A valine sat exposed on a helix of the target, with a cluster of tyrosines nearby and charged side chains around the rim. That was the site on a ribosomal subunit interface protein from unclassified Candidatus Dependentiae, and facing it were two helices of a 68-residue minibinder. Every structure and binding outcome here was computed rather than measured.

The target sequence: MQHRIFFGGCERTKVFDDHLNEQLKKIERFLEAEPSPRIIEVNVHFHAPRSLYEVRARVKTRNYDCFAEHSGTDYYAEVNEVVDRLYTQLRNQNQKINQQHKRGCDKTCRAQAAEELVHYDILEDNDEV

The starting binder: LEALKEKISMLQMQHRSLMAYLQRVKAQLRAAGGRSPELKRIVRDMEEEGAEMQHMIHRLQRMYRAMA

In silico complex, binder last:
Amino acid sequence: MQHRIFFGGCERTKVFDDHLNEQLKKIERFLEAEPSPRIIEVNVHFHAPRSLYEVRARVKTRNYDCFAEHSGTDYYAEVNEVVDRLYTQLRNQNQKINQQHKRGCDKTCRAQAAEELVHYDILEDNDEV
Amino acid sequence: LEALKEKISMLQMQHRSLMAYLQRVKAQLRAAGGRSPELKRIVRDMEEEGAEMQHMIHRLQRMYRAMA
């Protein structure tokens, strides 16, 4: 898995790197069966005018493209939140894929499954920073 | 002088975040009965980094006072 980690307006430290890598392990385990490339990008930015840390992360593979962000004063906690949100998105997208493969459903199940897939990503739009 | 003040503020916030994280890891070590060598090592690393940050912050604050 390829990690791309960027720091803006703040310093990268060994303890933070160790924490981030530990948090990313559950993402790595979830994506273990995914074909290459498997990319996770993390951006940690200190926003001086607001005195806040903004953490943004994206996971991109053949089957997944997930994004999460969080801002606050404790960027260790923000990393935890962002990673947890990415993991939740991965599980939700995985469940949708598995439900698509249930071809034995009656007409009601098919309509419901299609409806769940169409706008799930739109309702949780978190692309904008 | 303004850049120095901003760097002090940034380091103070990084130090505060590290101390909050340290408290959480210490709580995990207590829940493990104080018998986790991995958690003890992590605590030691965080305390060392915190001391280095605090030393840097104090040095920069002295520089700021001398220039102001």
């Amino acid at each position: 898995m390829q990690h791309r980690i960027f720091f803006g307006g703040c310093e990268r430290t060994k303890v933070f790197d160790d924490h981030l890598n530990e948090q990313l392990k559950k993402i790595e385990r979830f994506l273990e069966a995914e074909p290459s490339p498997r990319i996770i990008e993390v951006n940690v930015h200190f926003h001086a005018p607001r005195s806040l840390y903004e953490v943004r992360a994206r996971v991109k593979t053949r089957n997944y493209d997930c994004f999460a962000e969080h801002s606050g004063t404790d960027y260790y906690a923000e990393v935890n939140e962002v990673v947890d949100r990415l993991y939740t998105q991965l599980r939700n997208q995985n469940q949708k894929i598995n439900q698509q493969h249930k071809r034995g459903c009656d007409k009601t199940c098919r309509a419901q499954a299609a409806e769940e897939l169409v706008h799930y990503d739109i309702l949780e739009d978190n692309d904008e920073v | 002088l303004e850049a120095l003040k901003e760097k002090i503020s940034m380091l103070q916030m990084q130090h505060r975040s590290l101390m909050a994280y340290l408290q959480r890891v210490k709580a995990q070590l207590r829940a493990a009965g104080g018998r986790s060598p991995e958690l003890k090592r992590i605590v030691r690393d965080m305390e060392e980094e915190g001391a280095e940050m605090q030393h840097m912050i104090h040095r920069l604050q002295r520089m700021y006072r001398a220039m102001a």

The binder's first helix made most of the contacts, from Lys7 beside the target's Glu11 to Arg24 beside its Asp74. The second helix joined it around that valine, the target's Val15.

We began with Q14V, in the first helix, and computed binding went down. The binder's Gln14 had rested against the target's Tyr53 and Tyr75, with hydrogen bonds to Tyr75 and the backbone of Glu11. With valine there, the binder could not be placed reliably. A short, nonpolar side chain cannot make those bonds, which probably explained the loss.

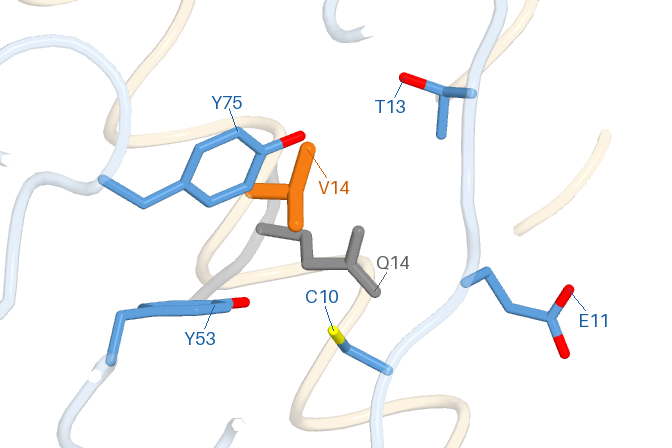
Q14V, with the old side chain in gray, the new one in orange, and target residues including Glu11, Tyr53 and Tyr75 in blue. The close-ups each come from a single predicted structure, whose polar contacts are dashed; a bond that most other predictions lack is treated as absent in the text.

The second trial, R24E, ranked lower than the starting design, which remained the running best. The binder's Arg24 had formed a salt bridge with Asp74 in a target loop. The variant's pose was uncertain, but reversing the charge would be expected to turn that attraction into repulsion.

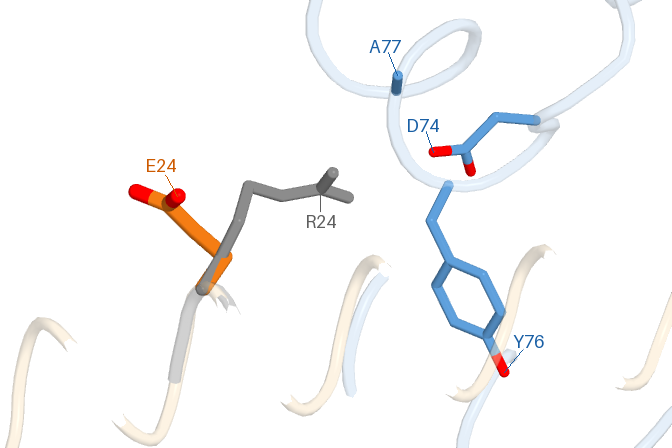
R24E laid onto the earlier design's pose, beside the target's Asp74, Tyr76 and Ala77.

With M46A, in the second helix, predicted binding was greatly improved. The binder's Met46 had leaned on the target's Val15, which alanine only grazed. Elsewhere, though, the binder's Gln14 gained a backbone hydrogen bond with the target's Tyr53, and its Asp45 a salt bridge to the target's Lys14. Perhaps methionine had been too bulky to let the helices settle. Although the binder's Glu38 now lay near the target's similarly charged Glu22, this became the running best.

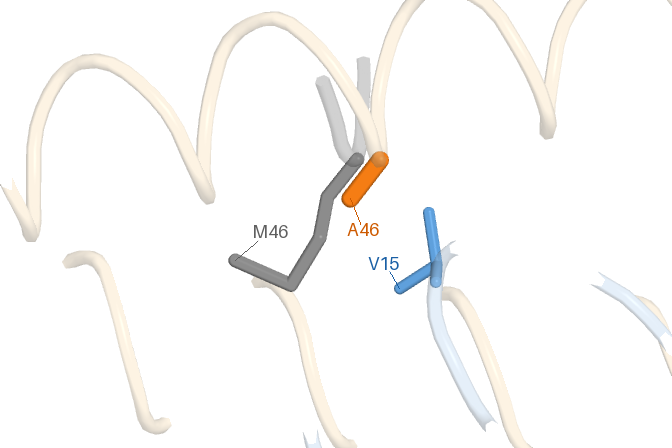
M46A opposite the target's Val15.

On that background came E49A, which was predicted to bind more weakly. From the second helix, the binder's Glu49 had lain against the target's Thr13 and Val15, hydrogen bonding to the threonine and to the valine's backbone. A carboxylate suits such a spot near the start of a helix, where backbone NH groups often lack partners. Alanine made neither bond and hardly reached Val15.

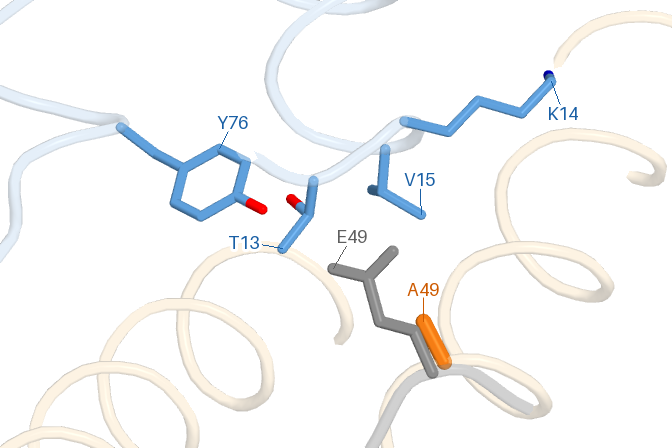
E49A with the target's Thr13, Lys14, Val15 and Tyr76.

The fifth trial paired Y21S with E49R, and computed binding went down sharply. The binder's Tyr21, on the first helix, had covered the target's Val15, His19 and Tyr76. That ring and the Glu49 carboxylate were now both gone, and no dependable pose emerged. This trial alone could not divide the cost between them.

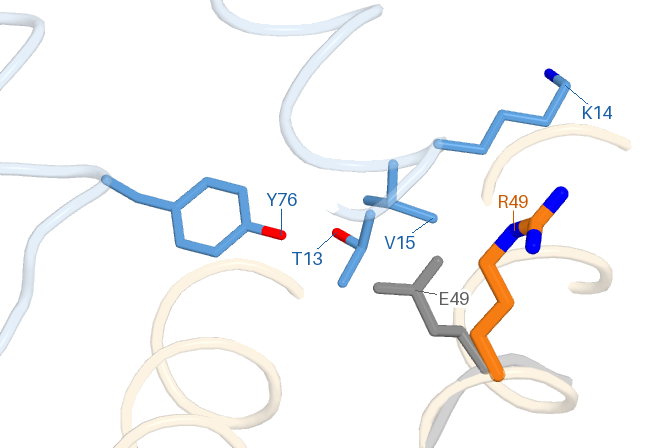
E49R laid onto the earlier design's pose, near the target's Thr13, Lys14 and Val15.

Next, E49M reduced predicted binding. Methionine still lay against the target's Thr13 and Val15, but the hydrogen bonds disappeared, and the binder's Ser17 lost contact with the target's Asp74. Filling the space was apparently not enough, which pointed to glutamate's polar end as the useful part.

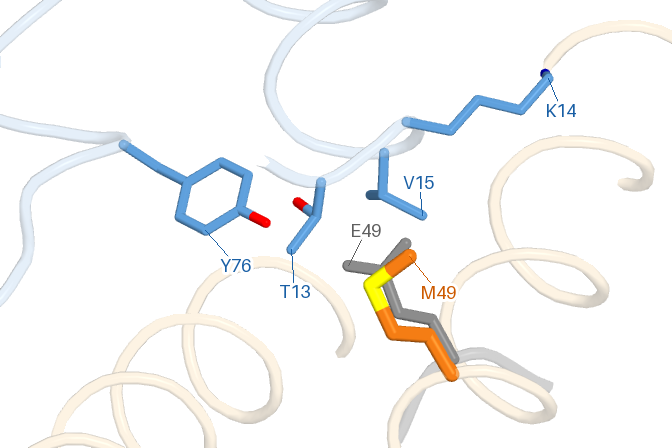
E49M beside the target's Thr13, Lys14 and Val15.

Y21T, the seventh trial, ranked far lower than the running best. Here the binder's tyrosine was replaced with nothing else changed, and the complex had no trustworthy arrangement. Threonine was presumably too short to span the target's Val15, His19 and Tyr76 as the broad ring had done.

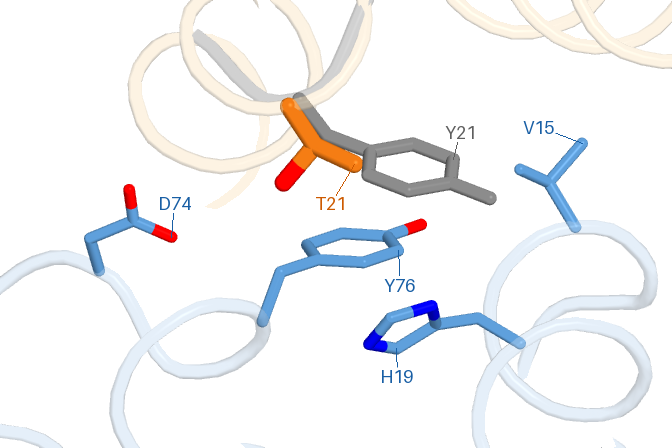
Y21T laid onto the earlier design's pose, among the target's Val15, His19, Asp74 and Tyr76.

Then came L18I, in the first helix, and predicted binding was greatly reduced. The binder's Leu18 had touched the target's Val15 and Tyr76. Isoleucine kept only Tyr76, and the binder's Ser17 slipped off the target's Asp74. These side chains have identical atoms, but isoleucine branches nearer the backbone, so shape seemed to matter as well as hydrophobicity.

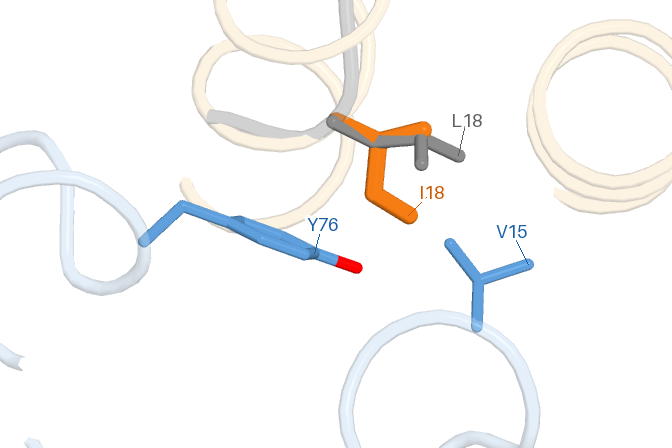
L18I facing the target's Val15 and Tyr76.

The ninth trial combined M10R and S17A, both in the first helix, and left predicted binding essentially unchanged. Arginine kept methionine's contact with the target's Phe46 but gave up Cys10, Glu11 and a backbone hydrogen bond with Tyr53. Alanine stayed against the target's Tyr75 and Tyr76, without serine's contact with Asp74 or its bond to the Thr73 backbone. The binder's Lys7 also lost its salt bridge, while its Met13 and Gln14 traded some contacts for others. The contacts did not explain why so much loss cost so little. Neither mutation was kept.

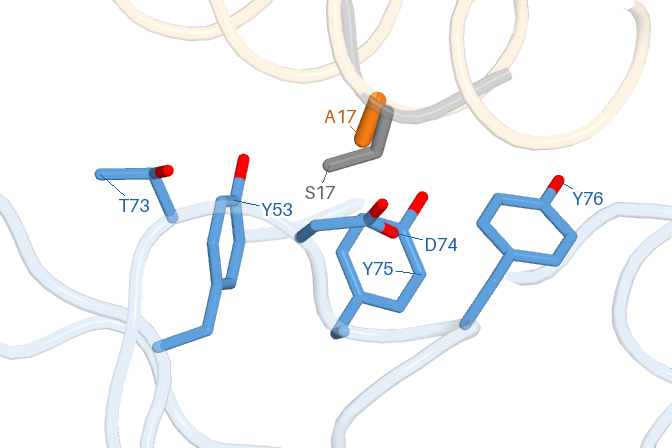
S17A with the target's Thr73, Asp74, Tyr75 and Tyr76.

E38R and M67L went into the second helix together, and computed binding went up. The binder's Glu38 had been near the target's negative Glu22, whereas arginine just brushed Glu22 and Asp127. The binder's Tyr21 and Gln28 also picked up the target's Val129. Position 67 had no lasting contact before or after. Relief of repulsion was a plausible reason, but neither mutation was tested alone, and both entered the running best.

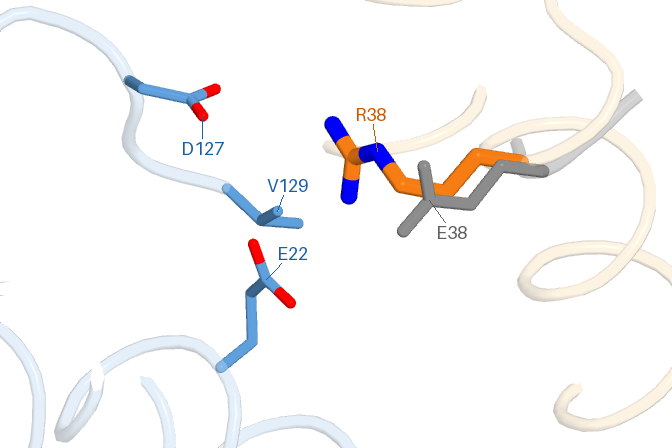
E38R near the target's Glu22, Asp127 and Val129.

In the eleventh trial, S9H gave a design predicted to bind more tightly. The binder's Ser9, early in the first helix, had no consistent partner. Histidine reached the target's strands, lying against Phe46 and hydrogen bonding to Ser51. A ring with polar nitrogens can serve both kinds of neighbor, which likely helped. The binder's Met10 also gained contact with the target's Gly9, and its Ser17 a hydrogen bond to the target's Tyr75 backbone. S9H was carried forward.

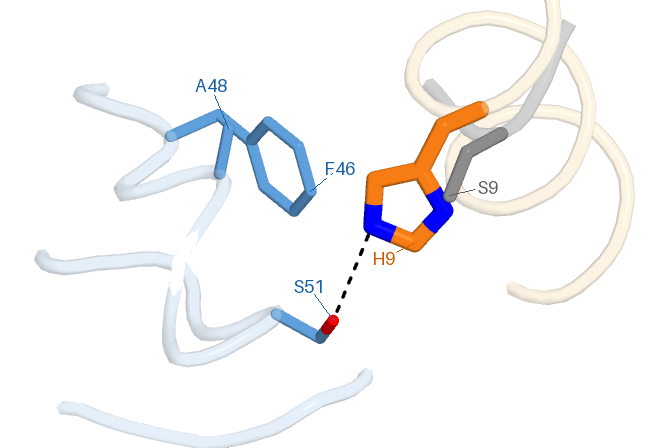
S9H beside the target's Phe46, Ala48 and Ser51.

We returned to position 46 with A46W, which ranked far lower. Alanine had only skimmed the target's Val15, and with tryptophan the binder found no reliable placement. Since alanine had also outranked methionine, the simplest reading was that this position had little room.

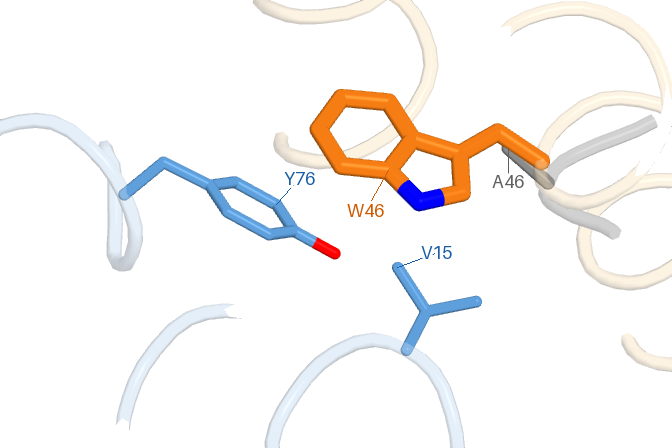
A46W with the target's Val15 and Tyr76.

After M56Q, in the second helix, computed binding stayed about level. Neither side chain engaged the target steadily. The binder's Glu49 added a hydrogen bond to the backbone of the target's Lys14, with no clear benefit, and the running best stood.

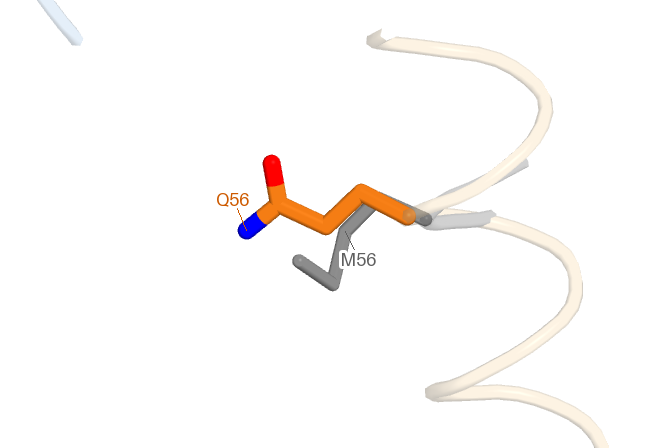
M56Q, with no target residue close enough to be drawn.

The fourteenth trial, M13F with R16K in the first helix, ranked about the same as the running best. Phenylalanine covered the target's Phe46 and Ser51 as methionine had, adding a backbone hydrogen bond with Tyr53, and the binder's His9 reached the target's Ala48. Position 16 stayed out of the interface. The extra contacts brought no evident gain, and the pair was left behind.

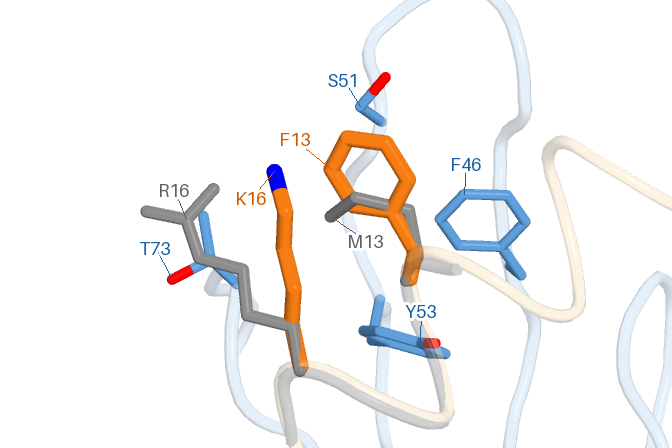
M13F and R16K with the target's Phe46, Ser51, Tyr53 and Thr73.

With A20L, also in the first helix, predicted binding was about unchanged. Leucine pressed against the target's Asp74, which alanine had scarcely reached. However, the binder's Ser17 lost its hydrogen bond to the target's Tyr75 backbone, and its Tyr21 the bond to the target's His19. Gain and loss may have cancelled, and alanine stayed.

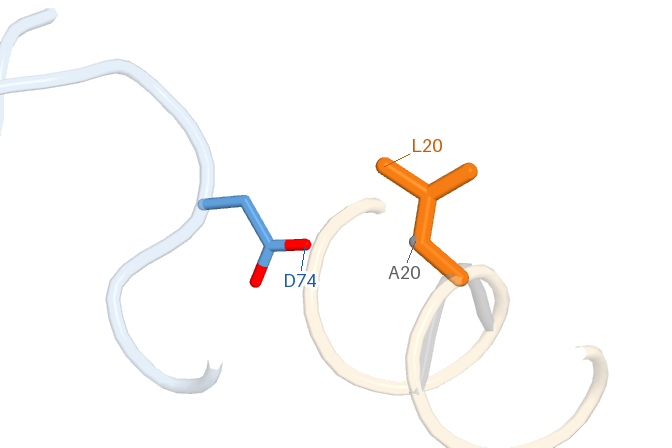
A20L next to the target's Asp74.

The combination of Y21L and E49M was predicted to bind far more weakly, and its pose was unresolved. Leucine offered neither tyrosine's flat ring nor its hydrogen bond to the target's His19, and methionine could not replace glutamate's bonds to the target's Thr13 and Val15. E49M alone had cost less on an earlier background, suggesting that losing the tyrosine added to the damage.

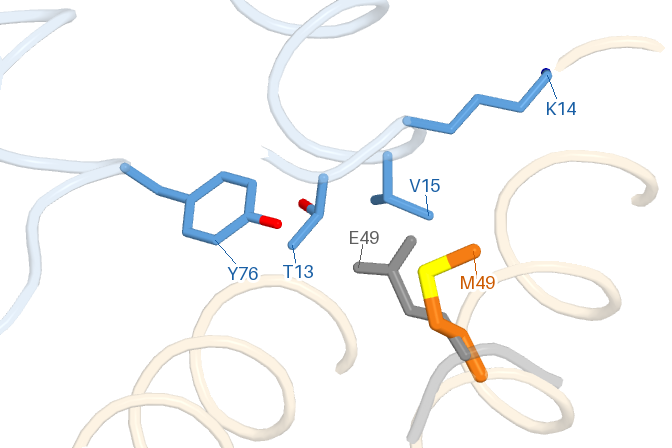
E49M laid onto the earlier design's pose, by the target's Thr13, Lys14 and Val15.

In the seventeenth trial, E49R by itself was expected to reduce affinity. Arginine still touched the target's Val15 but lost Thr13 and glutamate's hydrogen bonds. The binder's Met10 let go of the target's Gly9, and its Ser17 of the target's Asp74 and Tyr75 backbone. Arginine donates hydrogen bonds, so like alanine and methionine it lacked the strong acceptor this spot seemed to favor.

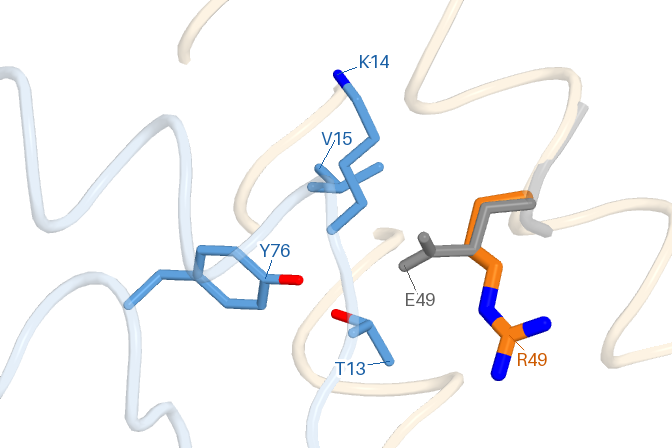
E49R with the target's Thr13, Lys14, Val15 and Tyr76.

The best design overall was therefore that of the eleventh trial, carrying S9H, E38R, M46A and M67L. It ranked far higher than the start, and its interface was modelled with confidence.

Its sequence: LEALKEKIHMLQMQHRSLMAYLQRVKAQLRAAGGRSPRLKRIVRDAEEEGAEMQHMIHRLQRMYRALA

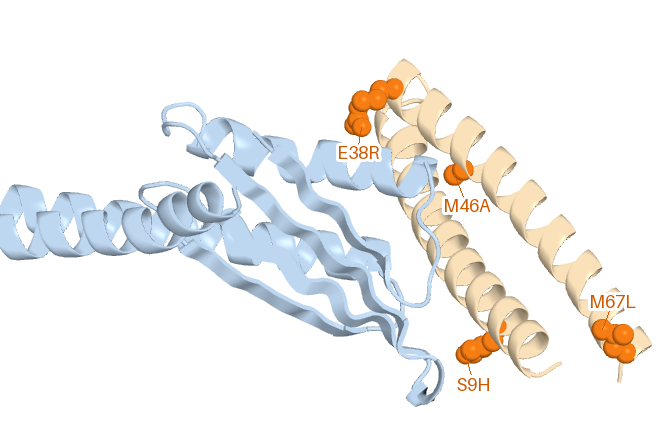
The whole final complex, with the target in pale blue, the binder in pale orange and the side chains that differ from the start as orange spheres.

So what did this target want from a binder? Around its Val15, the predictions favored a close fit: on the binder, leucine at 18, tyrosine at 21 to reach the target's His19 and Tyr76, and a small alanine at 46. They also favored specific polar partners, with the binder's Glu49 bonding to the target's Thr13 and Val15 backbone, its Gln14 to the target's Tyr75 and Glu11 backbone, and its Arg24 to the target's Asp74. At the edges, they preferred histidine at binder position 9, against the target's Phe46 and Ser51, and possibly arginine over glutamate at 38, near the target's Glu22.

Binder positions 10, 13, 16, 17, 20 and 56 tolerated the mutations tried, some only tested in pairs. What the predictions argued against was bulk at 46, branching near the backbone at 18, losing the ring at 21, a negative charge at 24, and giving up the hydrogen bonds at 14 or 49.